# Tuning a nanobody against a LytTR-type domain from Emticicia

The target is an HTH LytTR-type domain-containing protein from Emticicia, and the sequence used here may be a single domain of it. The binding site lies toward its C-terminus, where a strand offers backbone hydrogen bonds beside hydrophobic side chains and the end of the chain. Nothing here is measured by experiment: all structures and binding effects are computational predictions.

Target sequence: MKQPKIIQKIPREKKIILMESDNNYTIIHLSDGKKLLSGYNLKFYEDRTDNQSFMRLNRSEMINKTFVKLINLDEFSLTLNNGRRVHISRRRMKAFQAWI

Starting nanobody (VHH, 122 residues): QVQLQESGGGLVQAGGSLRLSCAASGNISNVVFSGWYRQAPGKERELVAGIELSGKTDYADSVKGRFTISRDNAKNTVYLQMNSLKPEDTAVYYCAVGNSLDYRDPSYVNYWGQGTQVTVSS

In silico complex, binder last:
């Protein structure tokens, strides 16, 4: 699976926490707190990422399972290790439960 | 609140088997992992086996191949089948549930059972 060079250049010790849509761009959040801006949209990355590690939870956010800290199924939300709260869309809830 | 009811502990000879059960009741809608931990005298509580909502399992190295965790979702019950028991398996076994995937660290457990004694004689 080939990734854009912006992804390939991420040092091995840094991990992607989540990818976030910004209009037609993707903001890639790294484990050290830094962000990368990619010219490819979130759909592009969704099609090229490992479904075991990454899942799109709503229109704008795709998260890495490794960084999930707390899960609040009653509130359709989870919290990542960086403190970010992410909404789980209602139509994706069944797939999310099977994936986590 | 979640209540956990453990059963199945006891005294067994080395090489024997036991099956632990943990029935959960109350508001379990946020439970994403269930597991068994154990604590021997003078030792820290450690994960023995965990099962995630997806069905993914996690085992301590010392019990792999001998212990099996399983879940009956209809009964909200988690089981630990313990085969080929050894004296070093002697401990109080605790059922646990929570809403974090960092459950190898016991501080992320939300609810604990009261514990059941497992004693393995040589």
């Amino acid at each position: 699976m080939k990734q854009p060079k912006i992804i390939q250049k991420i040092p091995r010790e840094k991990k992607i926490i989540l990818m976030e849509s910004d209009n037609n761009y993707t903001i890639i959040h790294l484990s050290d707190g830094k962000k990368l801006l990619s010219g490819y949209n979130l759909k592009f990355y969704e099609d090229r990422t490992d479904n075991q590690s990454f899942m799109r939870l709503n229109r704008s956010e795709m998260i890495n399972k490794t960084f999930v800290k707390l899960i609040n199924l009653d509130e359709f939300s989870l919290t990542l290790n960086n403190g970010r709260r992410v909404h789980i869309s209602r139509r994706r809830m069944k797939a999310f439960q099977a994936w986590i | 609140q979640v209540q956990l009811q453990e059963s199945g502990g006891g005294l067994v000879q080395a090489g024997g088997s036991l099956r632990l059960s943990c029935a959960a009741s109350g508001n379990i809608s946020n439970v994403v992992f269930s597991g068994w931990y154990r604590q021997a005298p003078g030792k820290e509580r450690e994960l023995v086996a965990g099962i995630e909502l997806s069905g993914k399992t996690d085992y301590a190295d010392s019990v792999k191949g001998r212990f099996t965790i399983s879940r009956d979702n209809a009964k909200n019950t988690v089981y630990l089948q313990m085969n080929s028991l050894k004296p070093e398996d002697t401990a109080v076994y605790y059922c646990a549930v929570g809403n974090s995937l960092d459950y190898r660290d016991p501080s992320y457990v939300n609810y604990w059972g009261q514990g059941t004694q497992v004693t393995v004689s040589s």

Numbering runs sequentially along each chain and follows no antibody scheme. At the start, the binder's CDR3 loop lies along target Val68 to Asn72, CDR1 sits around target Leu73 and Asp74, and CDR2 meets target Gln97 and Ile100. Each candidate is made from, and compared with, the best design so far, called the baseline.

## CDR1 and CDR3 along the target strand

The first candidate changes binder serine 29 to asparagine in CDR1, where the serine hydrogen-bonds to target Asp74. Predicted binding is essentially unchanged, and the baseline stays. Asn29 only grazes target Leu73 and Asp74, which suggests that the serine's hydrogen bond contributes little.

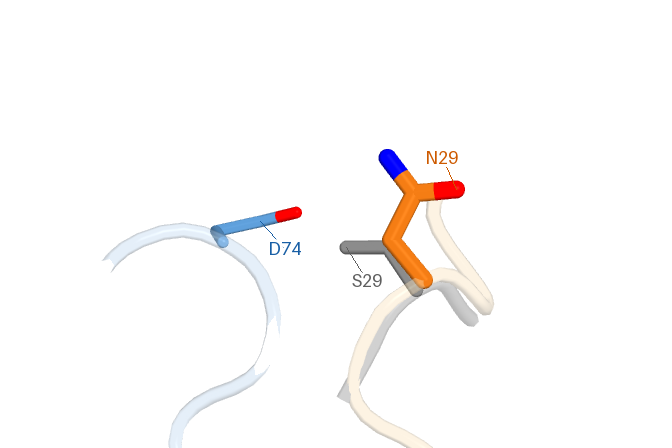
Binder serine 29 to asparagine beside target Asp74, with the old side chain in gray, the new one in orange and the target in blue. Throughout, dashed lines are the polar contacts of just the one model drawn; the text counts only contacts that most of the models share.

In CDR3, binder leucine 101 to isoleucine alters a side chain resting against target Val68 and Ile71. The change is computed to be unfavorable and is dropped. The model gives no reliable placement for this candidate. Branching next to the backbone may suit this part of the loop poorly, but there are no contacts to confirm it.

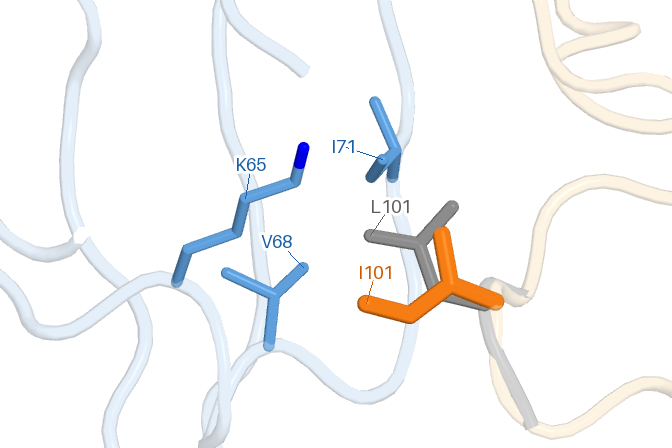
Binder leucine 101 to isoleucine, with target Lys65, Val68 and Ile71.

Binder valine 32 to tyrosine changes the CDR1 residue nestled among target Ile71, Leu73 and Ile100. The result is a predicted loss, so valine stays. The binding arrangement becomes uncertain, perhaps because a large ring with a polar tip does not fit a hydrophobic patch that accommodates valine.

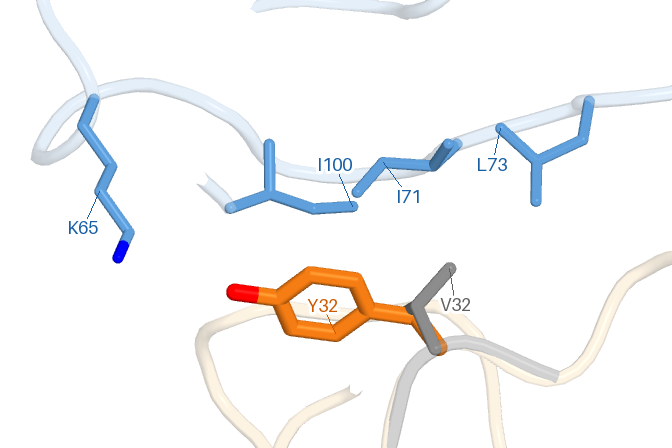
Binder valine 32 to tyrosine, laid onto the baseline pose, with target Lys65, Ile71, Leu73 and Ile100.

Next comes binder asparagine 99 to leucine in CDR3. The asparagine pairs backbone to backbone with target Ile71, while its side chain hydrogen-bonds to the Ile71 backbone and to target Asn72. This is computed to be unfavorable and is not kept. No dependable pose emerges. Leucine is similar in size but has no amide, so lost side-chain hydrogen bonding is a plausible cause.

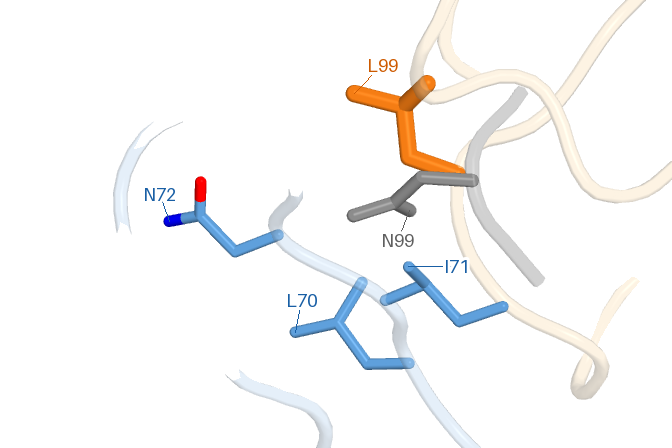
Binder asparagine 99 to leucine, with target Leu70, Ile71 and Asn72.

Binder asparagine 30 to aspartate affects a CDR1 residue that leans on target Asn72 and hydrogen-bonds to the backbone of target Leu73 and Asp74. A predicted loss leaves the baseline in place. The complex is not modelled with confidence, but aspartate would remove a hydrogen-bond donor and put negative charge near target Asp74, and either could hurt.

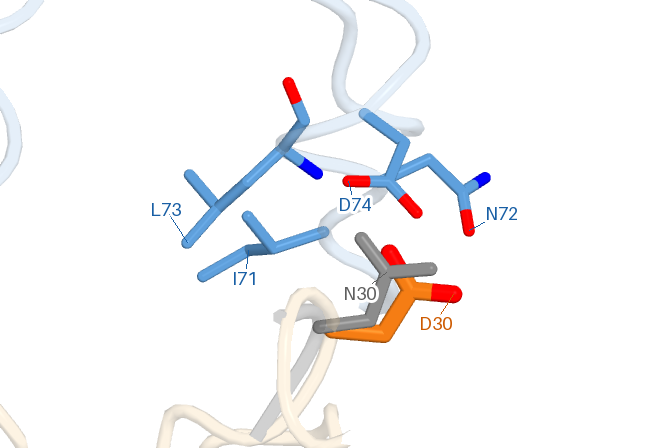
Binder asparagine 30 to aspartate, laid onto the baseline pose, with target Ile71, Asn72, Leu73 and Asp74.

Binder asparagine 99 to tryptophan returns to the residue that hydrogen-bonds with target Ile71 and Asn72. The candidate shows a predicted loss and is set aside. Its pose is again unresolved. A bulky indole probably cannot reproduce the small amide's fit against the strand.

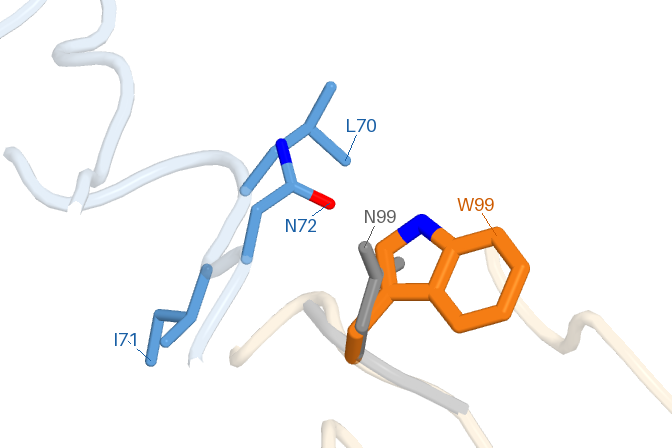
Binder asparagine 99 to tryptophan, laid onto the baseline pose, with target Leu70, Ile71 and Asn72.

Binder serine 29 to valine replaces the hydroxyl that bonds to target Asp74. The change is computed to be favorable, and Val29 enters the baseline. Valine packs against target Asp74, while binder Asn99 loses its hydrogen bond to target Asn72. Since asparagine at position 29 makes little contact and no difference, close packing may matter more here than polarity.

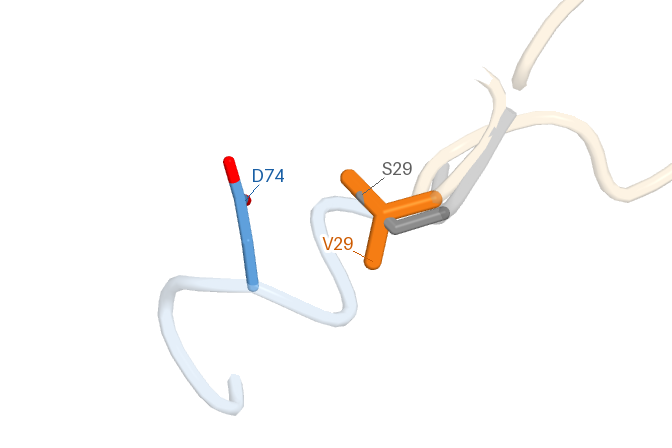
Binder serine 29 to valine, with target Asp74.

## CDR3 near target Lys69, and the CDR2 turn

Binder aspartate 102 to tyrosine changes a CDR3 residue that only brushes target Val68, Lys69 and Asn81. The predicted gain is large, and Tyr102 joins Val29 in the baseline. The tyrosine lies against those same target residues. Its ring probably covers surface that the short aspartate cannot reach, including the hydrocarbon stem of the lysine.

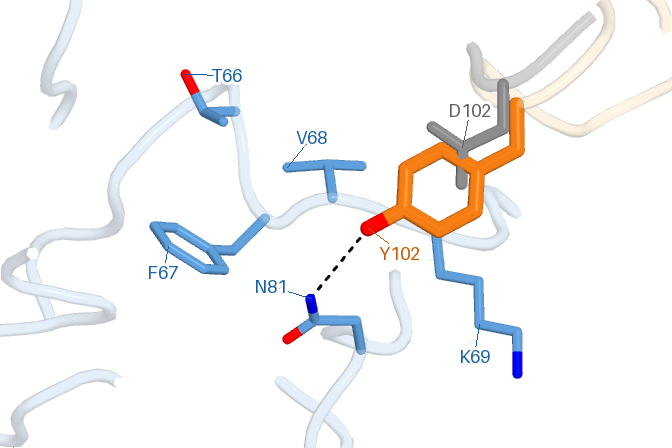
Binder aspartate 102 to tyrosine, with target Thr66, Phe67, Val68, Lys69 and Asn81.

Binder leucine 101 to tryptophan enlarges a residue that, in this baseline, rests on target Ile71. There is no clear predicted gain or loss, and leucine stays. Trp101 spreads over target Val68, Lys69, Leu70 and Ile71 and pairs with the Lys69 backbone. Elsewhere, binder Asn27 and Asn99 gain hydrogen bonds to target Asp74 and Asn72, respectively, and binder Val29 shifts from target Asp74 to Leu73. However, binder Asn30 loses its bond to the target Asp74 backbone, and binder Val32 leaves target Ile100. These exchanges appear to cancel.

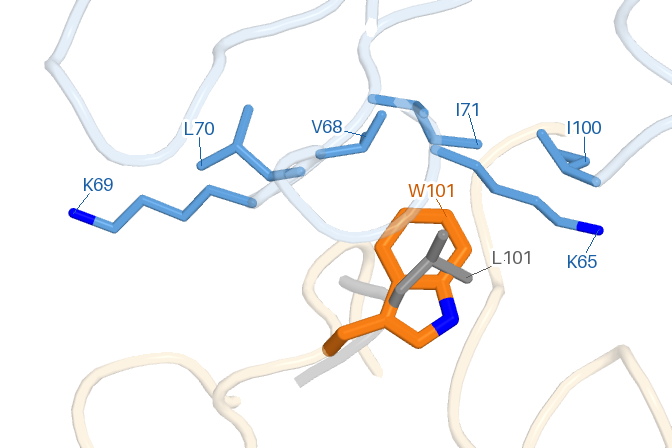
Binder leucine 101 to tryptophan, with target Lys65, Val68, Lys69, Leu70, Ile71 and Ile100.

In CDR2, binder glycine 55 to aspartate adds a charge at a position with no lasting target contact. The change is computed to be neutral and is not adopted. Asp55 also makes no consistent contact, which likely explains the indifference.

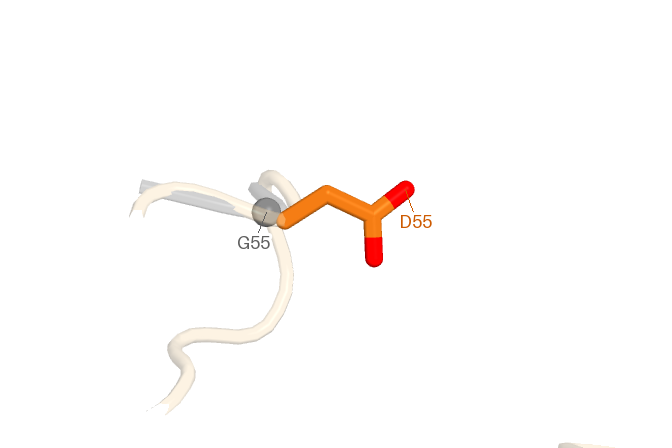
Binder glycine 55 to aspartate, with no target residue near enough to draw.

Binder leucine 101 to alanine shortens the side chain that touches target Ile71. Predicted binding holds about level, so the baseline is retained. Ala101 contacts target Lys69 and pairs with its backbone, while binder Val32 loses its packing with target Ile100, as does binder Tyr102 with target Asn81. With alanine and tryptophan both tolerated, size alone does not seem to govern position 101.

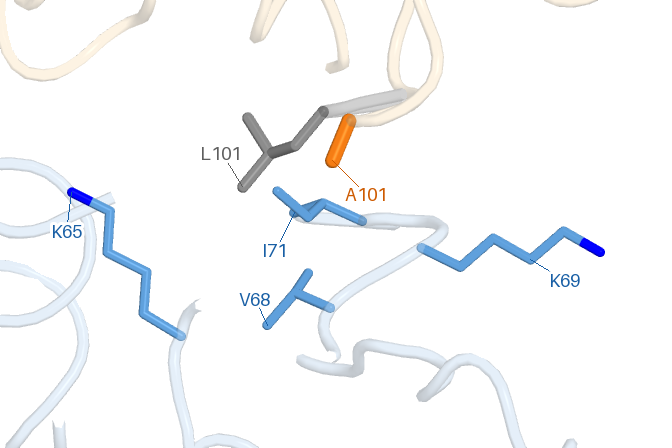
Binder leucine 101 to alanine, with target Lys65, Val68, Lys69 and Ile71.

Binder asparagine 99 to glutamine adds a methylene to the residue hydrogen-bonded to the backbone of target Ile71. It brings a large predicted loss and is discarded. Gln99 keeps those bonds and adds packing with target Leu70, so the contacts do not explain the result. Taken with leucine and tryptophan, it suggests that this position needs both the amide and its short reach.

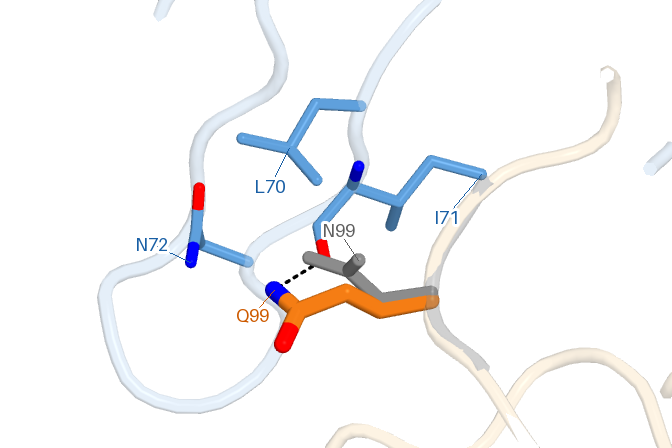
Binder asparagine 99 to glutamine, with target Leu70, Ile71 and Asn72.

## The target's C-terminus and both ends of the strand

Binder glutamate 52 to arginine reverses the charge of a CDR2 residue in faint contact with target Lys65 and Ile100. This gives a predicted gain, and Arg52 is carried forward. The arginine packs against target Ile100 and hydrogen-bonds to its backbone, and binder Leu101 gains backbone pairing with target Lys69. Because Ile100 ends the modelled target chain, its terminal carboxylate plausibly suits a positive donor better than a glutamate. That reasoning might not hold if the full protein continues past this point.

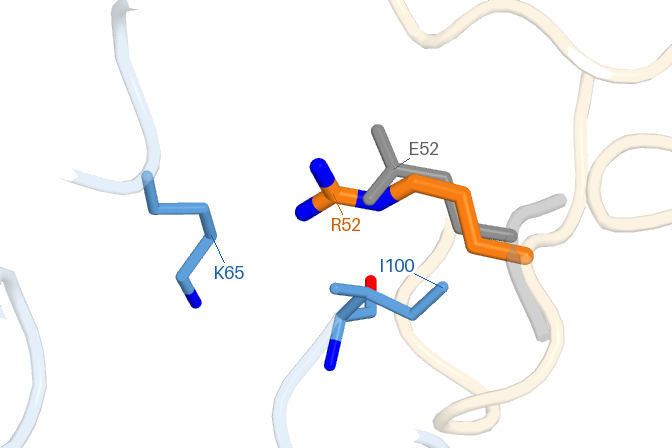
Binder glutamate 52 to arginine, with target Lys65 and Ile100.

Binder asparagine 30 to tyrosine replaces a residue that now touches target Asn72 and hydrogen-bonds to the target's Leu73 backbone and Asp74 backbone and side chain. The change is computed to be strongly unfavorable, and asparagine stays. Tyr30 lies against target Leu73 and Asp74 without those bonds. Binder Val29 also loses target Asp74, and binder Val32 loses target Ile100. As the aspartate candidate also suggests, a small neutral amide seems to anchor CDR1.

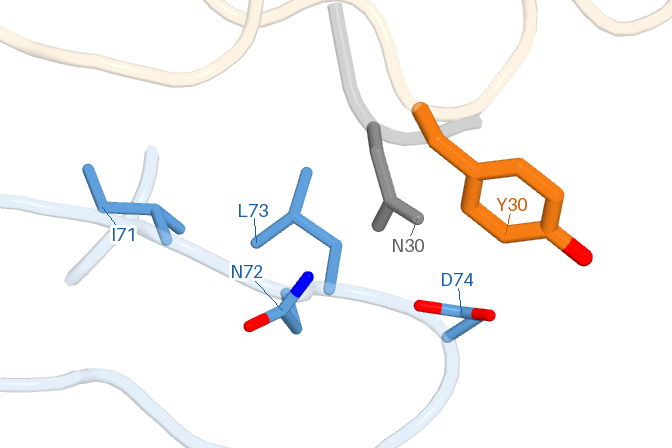
Binder asparagine 30 to tyrosine, with target Ile71, Asn72, Leu73 and Asp74.

Binder leucine 101 to tyrosine alters a residue that now contacts target Val68 and Ile71 and pairs with the target Lys69 backbone. The predicted loss is large, and the baseline stands. Tyr101 keeps these contacts, reaches target Lys65 and Ile100, and hydrogen-bonds to the Ile100 backbone. Meanwhile binder Arg52 loses its bond to that backbone, binder Leu53 comes off target Ile100, and binder Tyr102 loses a hydrogen bond to target Asn81. The tyrosine probably competes with CDR2 for the chain end, which tryptophan does not engage in the earlier baseline.

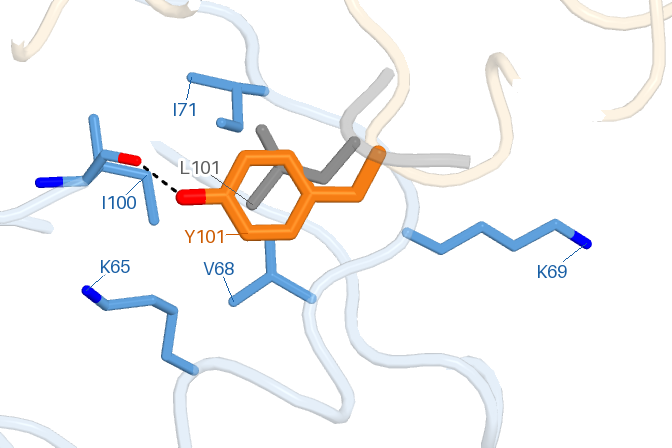
Binder leucine 101 to tyrosine, with target Lys65, Val68, Lys69, Ile71 and Ile100.

Binder serine 54 to isoleucine changes a CDR2 residue that touches target Ile100 and hydrogen-bonds to its backbone. It is computed to be unfavorable and is left out. Ile54 contacts target Ala98 instead. Binder Tyr102 gains a bond to the target Thr66 backbone, but target Ile100 loses its hydrogen bond from binder Arg52 and its packing with binder Leu53, and binder Leu101 no longer pairs with target Lys69. The small hydroxyl likely helps seat CDR2 around the terminus.

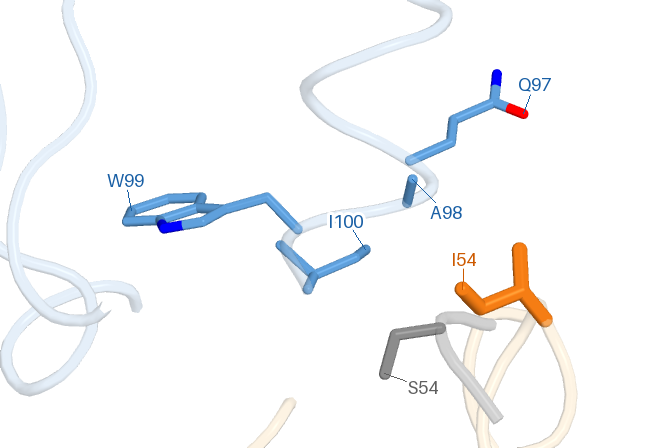
Binder serine 54 to isoleucine, with target Gln97, Ala98, Trp99 and Ile100.

Binder tyrosine 102 to serine replaces a residue that lies against target Lys69 and Asn81 and hydrogen-bonds to the latter. The outcome is a predicted loss, so tyrosine remains. Ser102 has no persistent target contact, and binder Leu101 loses its backbone pairing with target Lys69. Like the original aspartate, serine appears too short to cover this surface.

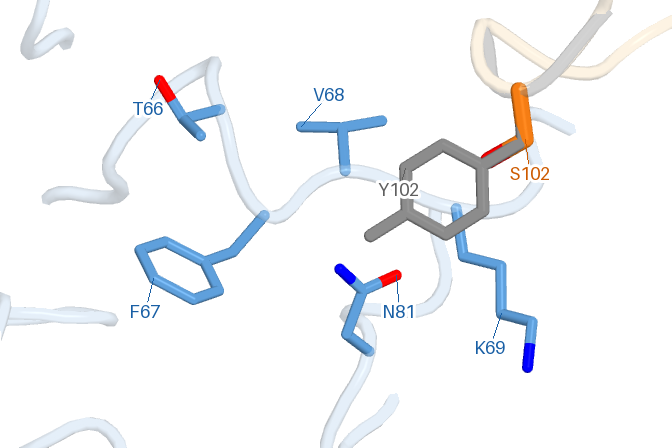
Binder tyrosine 102 to serine, with target Thr66, Phe67, Val68, Lys69 and Asn81.

## The whole interface

The best design combines serine 29 to valine, glutamate 52 to arginine and aspartate 102 to tyrosine. It shows a large predicted gain over the starting nanobody, and its interface is modelled with confidence.

Final sequence: QVQLQESGGGLVQAGGSLRLSCAASGNIVNVVFSGWYRQAPGKERELVAGIRLSGKTDYADSVKGRFTISRDNAKNTVYLQMNSLKPEDTAVYYCAVGNSLYYRDPSYVNYWGQGTQVTVSS

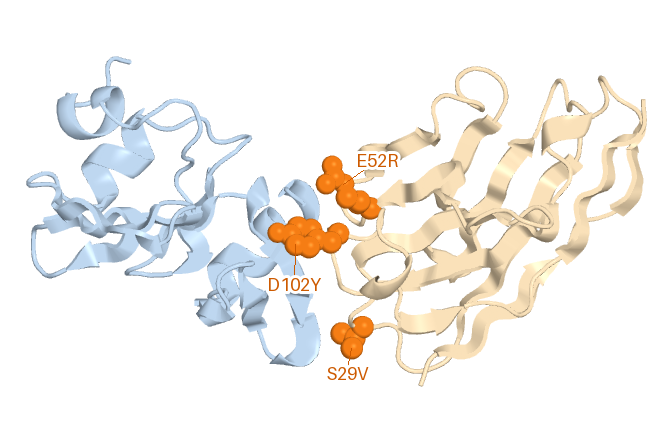
The final complex, with the target in pale blue, the binder in pale orange and the changed binder side chains Val29, Arg52 and Tyr102 as orange spheres.

The predictions favor a binder that meets the target's exposed backbone with short polar side chains: Asn99 at target Ile71, Asn30 at target Leu73 and Asp74, and Ser54 at target Ile100. Around these anchors they favor an aromatic ring at binder position 102 over target Lys69 and Asn81, a positive donor at binder position 52 by the chain end, and compact hydrophobic side chains at binder positions 29 and 32. Binder Leu53, Ser100 and Tyr108 also contact the target, but no candidate tests them.

The predictions disfavor replacing either anchoring asparagine, even with a close relative, as well as placing tyrosine at binder position 32, isoleucine at 54 or a short polar residue at 102. Binder position 101 accepts leucine, alanine or tryptophan, but not isoleucine or tyrosine, in the baselines tested. Added contact is expected to help only when it preserves the hold of CDR1 and CDR2 on the target backbone.